# Shaping a minibinder against a DUF4262 protein

A tyrosine on a helix, next to an exposed beta strand, marks this site on the DUF4262 domain-containing protein from Nocardiaceae. All structures here, and all effects on binding, are computed rather than measured.

Target sequence: MCAMCDGRSLEEYLHGIEELIDRHGWALQYVESGGEDPDDSSGIDPAFCYTIGMTAYGHPEIVITGRDPAESASALNSLARQVAVGRQRFEAGMRVWAKGFDFYFVDVERSDEWLTIADRMYPPGPVRAVQAVWRSCDGTLPWEGNLQSTIVQPVLGPPPGWYDGSI

Starting binder, 79 residues: MKKKKSKIKVRIHIQIDPDDDDDDDDDPVVAIFAEVEVEGKKIELVLAYNGDALKFSSSEIREIAREIASAILEELKKQ

Here is the predicted structure of the unmutated complex.
Amino acid sequence: MCAMCDGRSLEEYLHGIEELIDRHGWALQYVESGGEDPDDSSGIDPAFCYTIGMTAYGHPEIVITGRDPAESASALNSLARQVAVGRQRFEAGMRVWAKGFDFYFVDVERSDEWLTIADRMYPPGPVRAVQAVWRSCDGTLPWEGNLQSTIVQPVLGPPPGWYDGSI
Amino acid sequence: MKKKKSKIKVRIHIQIDPDDDDDDDDDPVVAIFAEVEVEGKKIELVLAYNGDALKFSSSEIREIAREIASAILEELKKQ
């Protein structure tokens, strides 16, 4: 209990993020799913991971959903390095291969609802964000599959064609 | 008879040290932070630092956060 509950403040947590950004150019924040409580009226509480620090490079933060911490970190580190060092820019509609994933990028809506720690680091917010949406083993994106596909990998913004009626 | 539980929402945040894409897979979790909301009140708990978090499963961490938040709220209601 004592090591797990040493009572350090959120301010110390945020300072740790600043130190990681200073050292590496970005930090990663993994958020676990909201749990297994049935009938939670808040709806979907997905597991997701996002970068903190892309904003300083003039780039949206990058989000991945539906993967464990190790896979998420590996993928996001690769994408973040391409931005920070490779000067790449990832926009909605782009397709990018990284770390064994075949990603398709989607804008994140209501990023202040998801990237709460990044917003604290970059006022006056909200930060912009893009989601790297991974294709399943059969090459499909979540909106091309069944309902289970969107439960496994929630998409935090409109897929392609949403606004023009194609989907 | 089912007792309707208080809605305790737990969101676990994990601060991860970025890696150089080395195949070193012991890059540690730096910190774990639990955001717990009970009856509209938000409690923010820093649960672990360094490598201690790697020894607990996600469900164990979540349960610890729920117990701590519940105990804190019970004490606050006595005041």

The binder's first strand pairs with the target backbone at Leu28, Tyr30 and Glu32, while side chains from its sheet meet that tyrosine, Tyr13. Each mutant is made from the best design so far, and only improvements carry forward.

## F56W

Does F56W give better predicted affinity than the starting design has?

Result: No, about equal affinity. Binder Phe56, on the fourth strand, has no steady target contact, and the larger tryptophan only grazes target Met4.

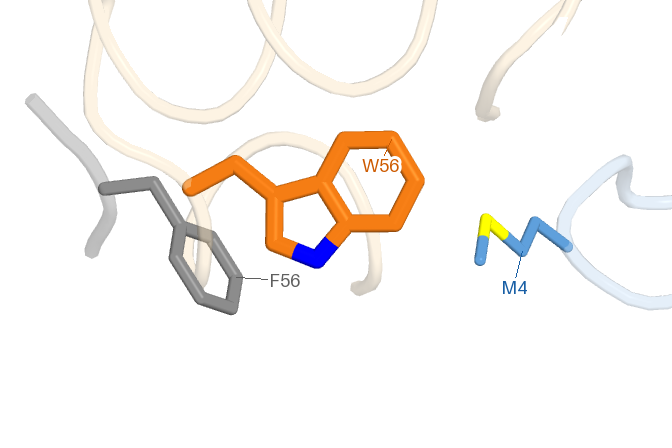
F56W beside target Met4, with the old side chain gray, the new one orange and target residues blue. Dashes in these pictures mark polar contacts in a single prediction; some don't hold up in repeat predictions, and the text doesn't count them.

## A48E and S58T

True or false: the A48E, S58T mutant and the starting design bind about equally?

Result: True, as modelled. On the binder's third strand, Ala48 rests against target Met4, whereas Glu48 sits near the like-charged target Glu12. Thr58, on the binder's helix, adds a hydrogen bond to target Glu32. Repulsion and attraction may cancel.

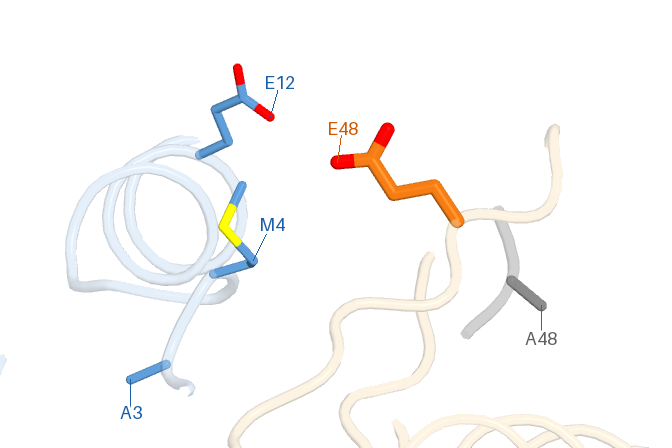
A48E with target Ala3, Met4 and Glu12.

## D20N

Does D20N reduce binding?

Result: No, predicted binding holds. Neither aspartate nor asparagine at this binder loop position keeps contact with the target, so the charge seems to matter little.

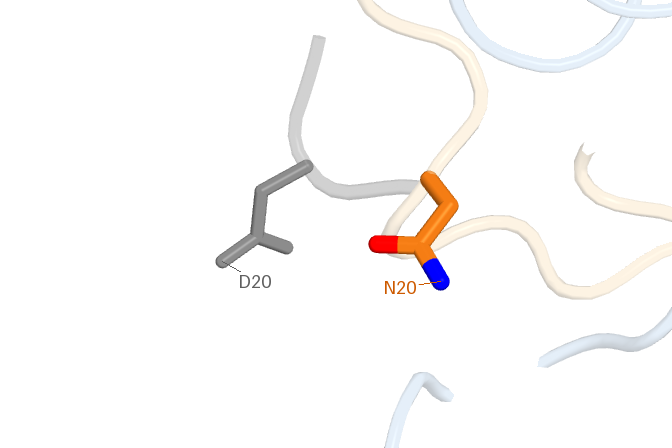
D20N, with the old binder laid onto the new pose and no target residue near enough to draw.

## Q15L

If built, would the Q15L mutant outbind the starting design?

Result: It is predicted to, and the swap is kept. Binder Gln15, on the first strand, lies against target Tyr13, Ile17 and Leu20. Leucine keeps that packing but gives up the hydrogen bonds to Tyr13. This greasy patch probably prefers a hydrocarbon to an amide that must shed water.

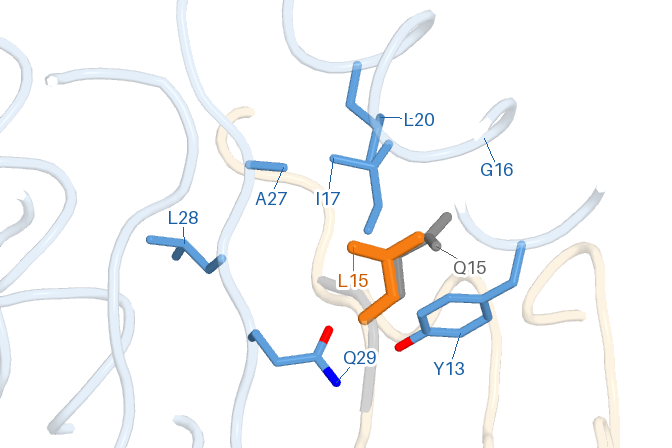
Q15L among target residues including Tyr13, Ile17 and Leu20.

## R11K and L47N

Do R11K and L47N give better affinity than the best design so far has?

Result: Yes, better computed affinity, and both carry forward. Binder Lys11 leans on target Val31 as arginine did, while third-strand Asn47 loses leucine's faint touch on target Met4 and Cys5. The pose shifts: binder Val10 gains a backbone hydrogen bond with target Gly34, and binder His13 and Phe33 reach target Ile117. The longer strand pairing may help, but neither swap can be credited alone.

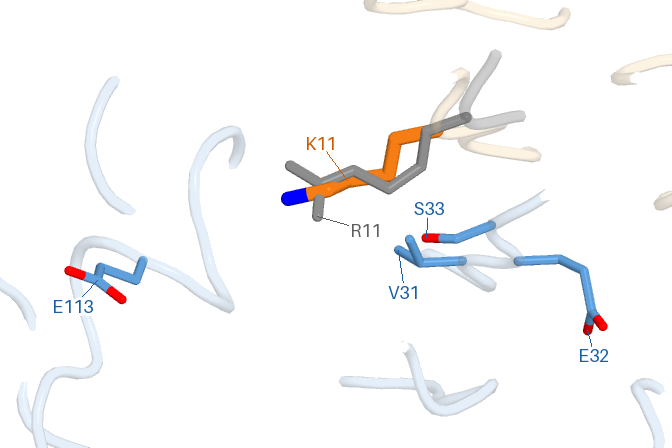
R11K with target Val31, Glu32, Ser33 and Glu113.

## I12V

True or false: the I12V mutant and the best design so far bind about equally?

Result: True, by prediction. Binder position 12 holds target Glu32 through a backbone hydrogen bond, which the smaller but still strand-friendly valine preserves.

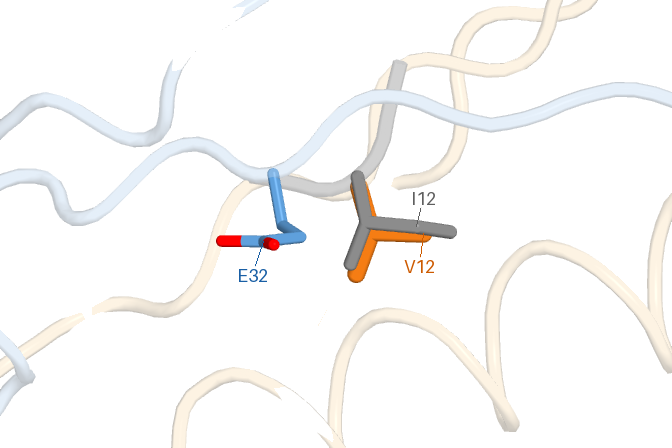
I12V beside target Glu32.

## K4E, K11D and I12P

Do K4E, K11D and I12P reduce binding?

Result: Yes, predicted binding drops sharply. The binder can no longer be placed reliably. Beforehand, its loop residue Lys4 had no steady contact, its Lys11 touched target Val31, and its Ile12 paired with target Glu32. Proline lacks the backbone amide hydrogen used in strand pairing, making it the chief suspect, though added negative charge near an acidic target could also hurt.

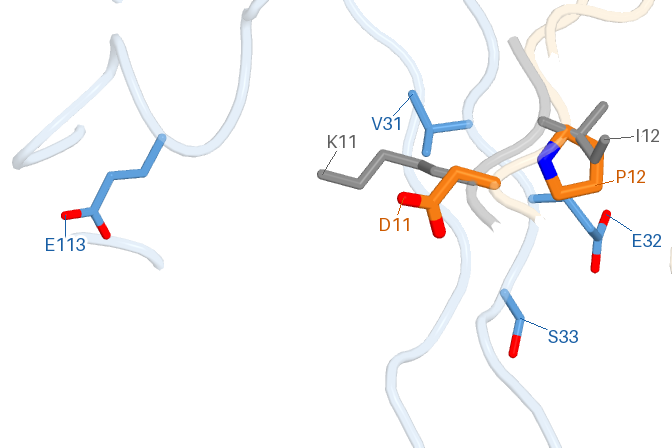
I12P and K11D with target Val31, Glu32, Ser33 and Glu113.

## K9R and I16Y

Would a mutant built with K9R and I16Y beat the best design so far?

Result: Probably not; it is predicted to fall short. On the binder's first strand, Arg9 turns a glancing contact with target Asp45 into a salt bridge. Binder Tyr16 keeps isoleucine's hold on target Leu28 and also reaches target Tyr30 and Pro69. These added contacts do not explain the decline.

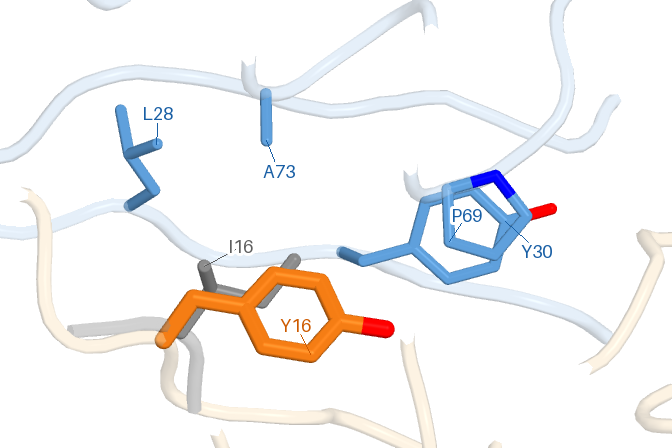
I16Y with target Leu28, Tyr30, Pro69 and Ala73.

## V10N and D17Y

Do V10N and D17Y improve affinity?

Result: No, modelled affinity is far poorer. Binder Asn10 still pairs with target Gly34, and Tyr17 in the binder's loop meets target Leu20 as aspartate did. However, binder His13 loses target Ile117, and binder Pro18 loses target Ala27 and Asn77. Asparagine may suit the strand less than valine, but either swap could be responsible.

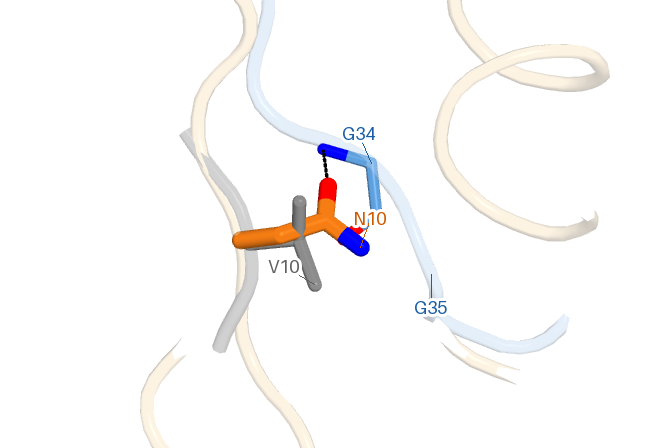
V10N beside target Gly34 and Gly35.

## K11R, F33L and L45F

True or false: K11R, F33L and L45F leave binding about the same?

Result: False; predicted binding is far better, and all three are kept. Restored binder Arg11 stays against target Val31 and adds a hydrogen bond to the target Glu113 backbone. On the second strand, binder Phe33 touched target Leu10, Tyr13 and Ile117; leucine meets Ser9 and Tyr13. On the third, binder Leu45 only brushed target Met1, whereas phenylalanine settles against target Leu10 and Arg120 in a shifted pose. Relocating the aromatic ring may fit the target's helices better, though no swap is isolated.

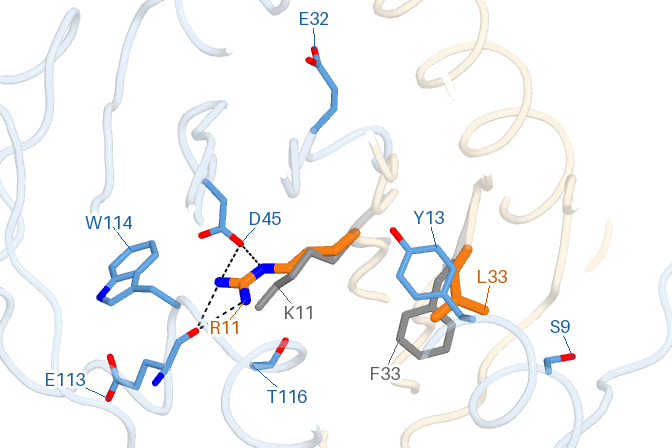
K11R and F33L with target residues including Ser9, Tyr13 and Glu113.

## D20Y and D27L

Do D20Y and D27L reduce binding?

Result: No, they increase predicted binding, and both stay. Binder Asp20 skimmed target Arg81; tyrosine hydrogen-bonds to the target Ser74 backbone. On the binder's second strand, Leu27 trades aspartate's hydrogen bond to the target Ala70 backbone for packing against target Pro69, Ala70 and Ala73. That nonpolar helix surface plausibly favors leucine, but each swap's share is unknown.

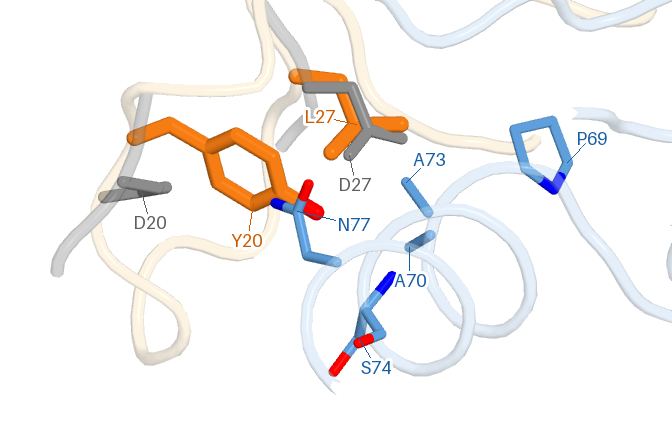
D27L and D20Y with target Pro69, Ala70, Ala73, Ser74 and Asn77.

## A31L and A69S

If built, would the A31L, A69S mutant outbind the best design so far?

Result: Probably not; it is expected to fall far short. Second-strand binder position 31 touches target Tyr13 before and after, while helix position 69 only brushes a target glycine. The pose shifts, parting binder His13 from target Tyr13 and removing binder Ile14's packing against target Tyr30. Leucine may be too bulky here, though serine's effect cannot be separated.

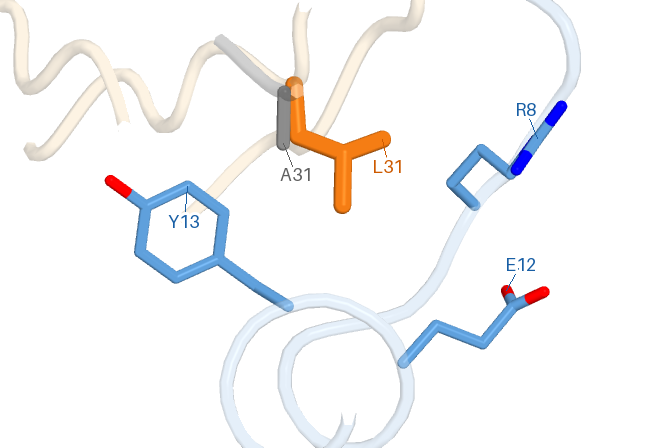
A31L with target Arg8, Glu12 and Tyr13.

## I14T and F45L

Do I14T and F45L give better affinity?

Result: No, computed affinity is much poorer. Binder Thr14 keeps the backbone bond with target Tyr30 but loses isoleucine's packing against it. Binder Leu45 gives up target Leu10 and Arg120, scarcely reaching target Cys5, and the pose moves. Either loss of nonpolar contact could contribute.

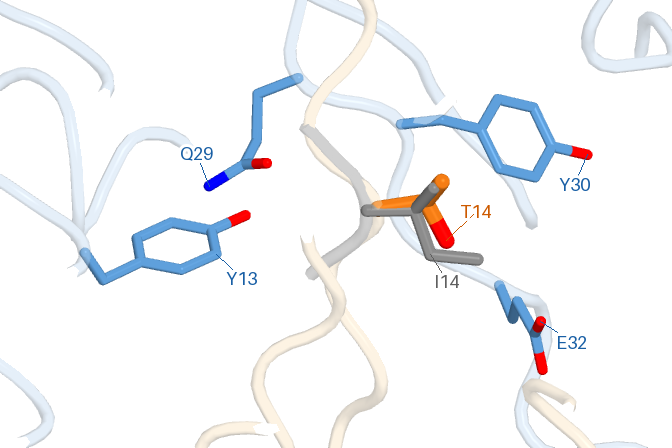
I14T with target Tyr13, Gln29, Tyr30 and Glu32.

## R62H

True or false: the R62H mutant binds about as well as the best design so far?

Result: True, as predicted. On the binder's helix, Arg62 lies against target Tyr30 and Pro69, while histidine hydrogen-bonds to target Glu32. Binder Arg66 loses its salt bridge to that glutamate, so the exchange may be even.

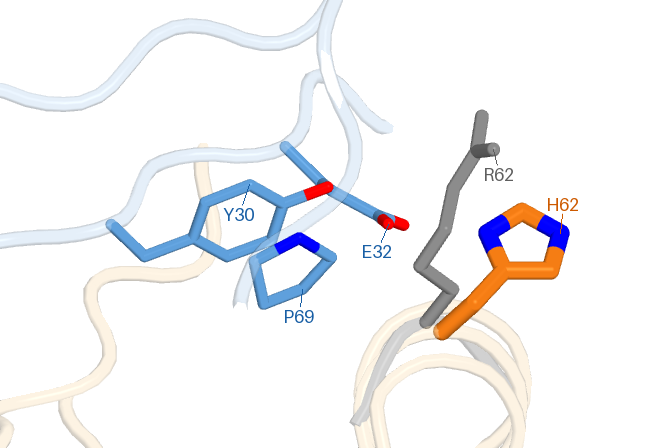
R62H with target Tyr30, Glu32 and Pro69.

## V10M

Does V10M reduce binding?

Result: Yes, modelled binding falls steeply. Binder Val10 pairs with target Gly34, but methionine keeps no steady contact. The pose shifts, and binder His13 loses contacts with target Tyr13, Gln29 and Val31. Compact, branched valine probably steadies this end of the strand, which also fits the mutant containing V10N.

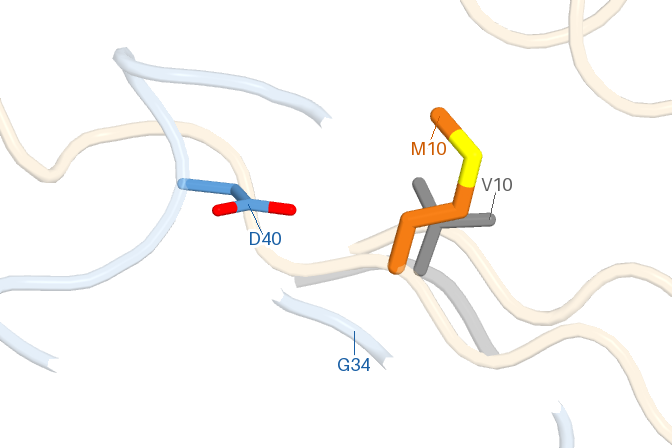
V10M with target Gly34 and Asp40.

## What this target wants

The best design overall carries Q15L, D20Y, D27L, F33L, L45F and L47N, and is predicted to bind far better than the start.

Final sequence: MKKKKSKIKVRIHILIDPDYDDDDDDLPVVAILAEVEVEGKKIEFVNAYNGDALKFSSSEIREIAREIASAILEELKKQ

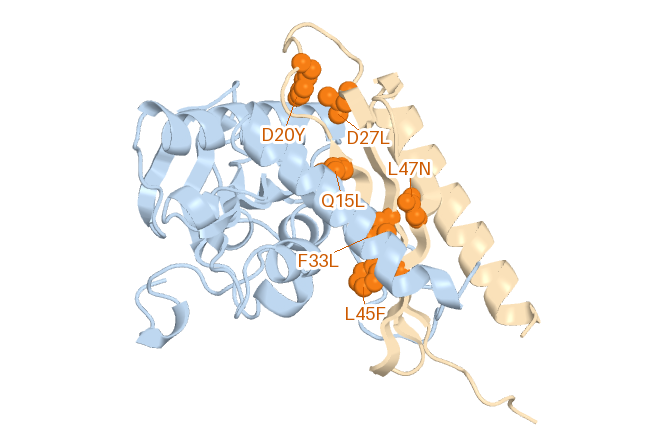
The final complex, target pale blue and binder pale orange, with side chains that differ from the start as orange spheres.

The predictions favor an unbroken binder strand in which Val10, Ile12, Ile14 and Ile16 pair with target Gly34, Glu32, Tyr30 and Leu28. Branched nonpolar side chains suit these positions, and valine also serves at 12. The clearest single gain is leucine at binder position 15, against target Tyr13, Ile17 and Leu20.

Combined swaps further favor binder Leu33 by target Tyr13, binder Phe45 against target Leu10 and Arg120, and binder Leu27 and Tyr20 along the target helix from Pro69 to Ser74.

The predictions argue against methionine at binder position 10. Less certainly, since these came with other swaps, they disfavor proline at 12, polar residues at 10 or 14, tyrosine at 16 and extra bulk at 31. Added contacts alone do not ensure better predicted binding.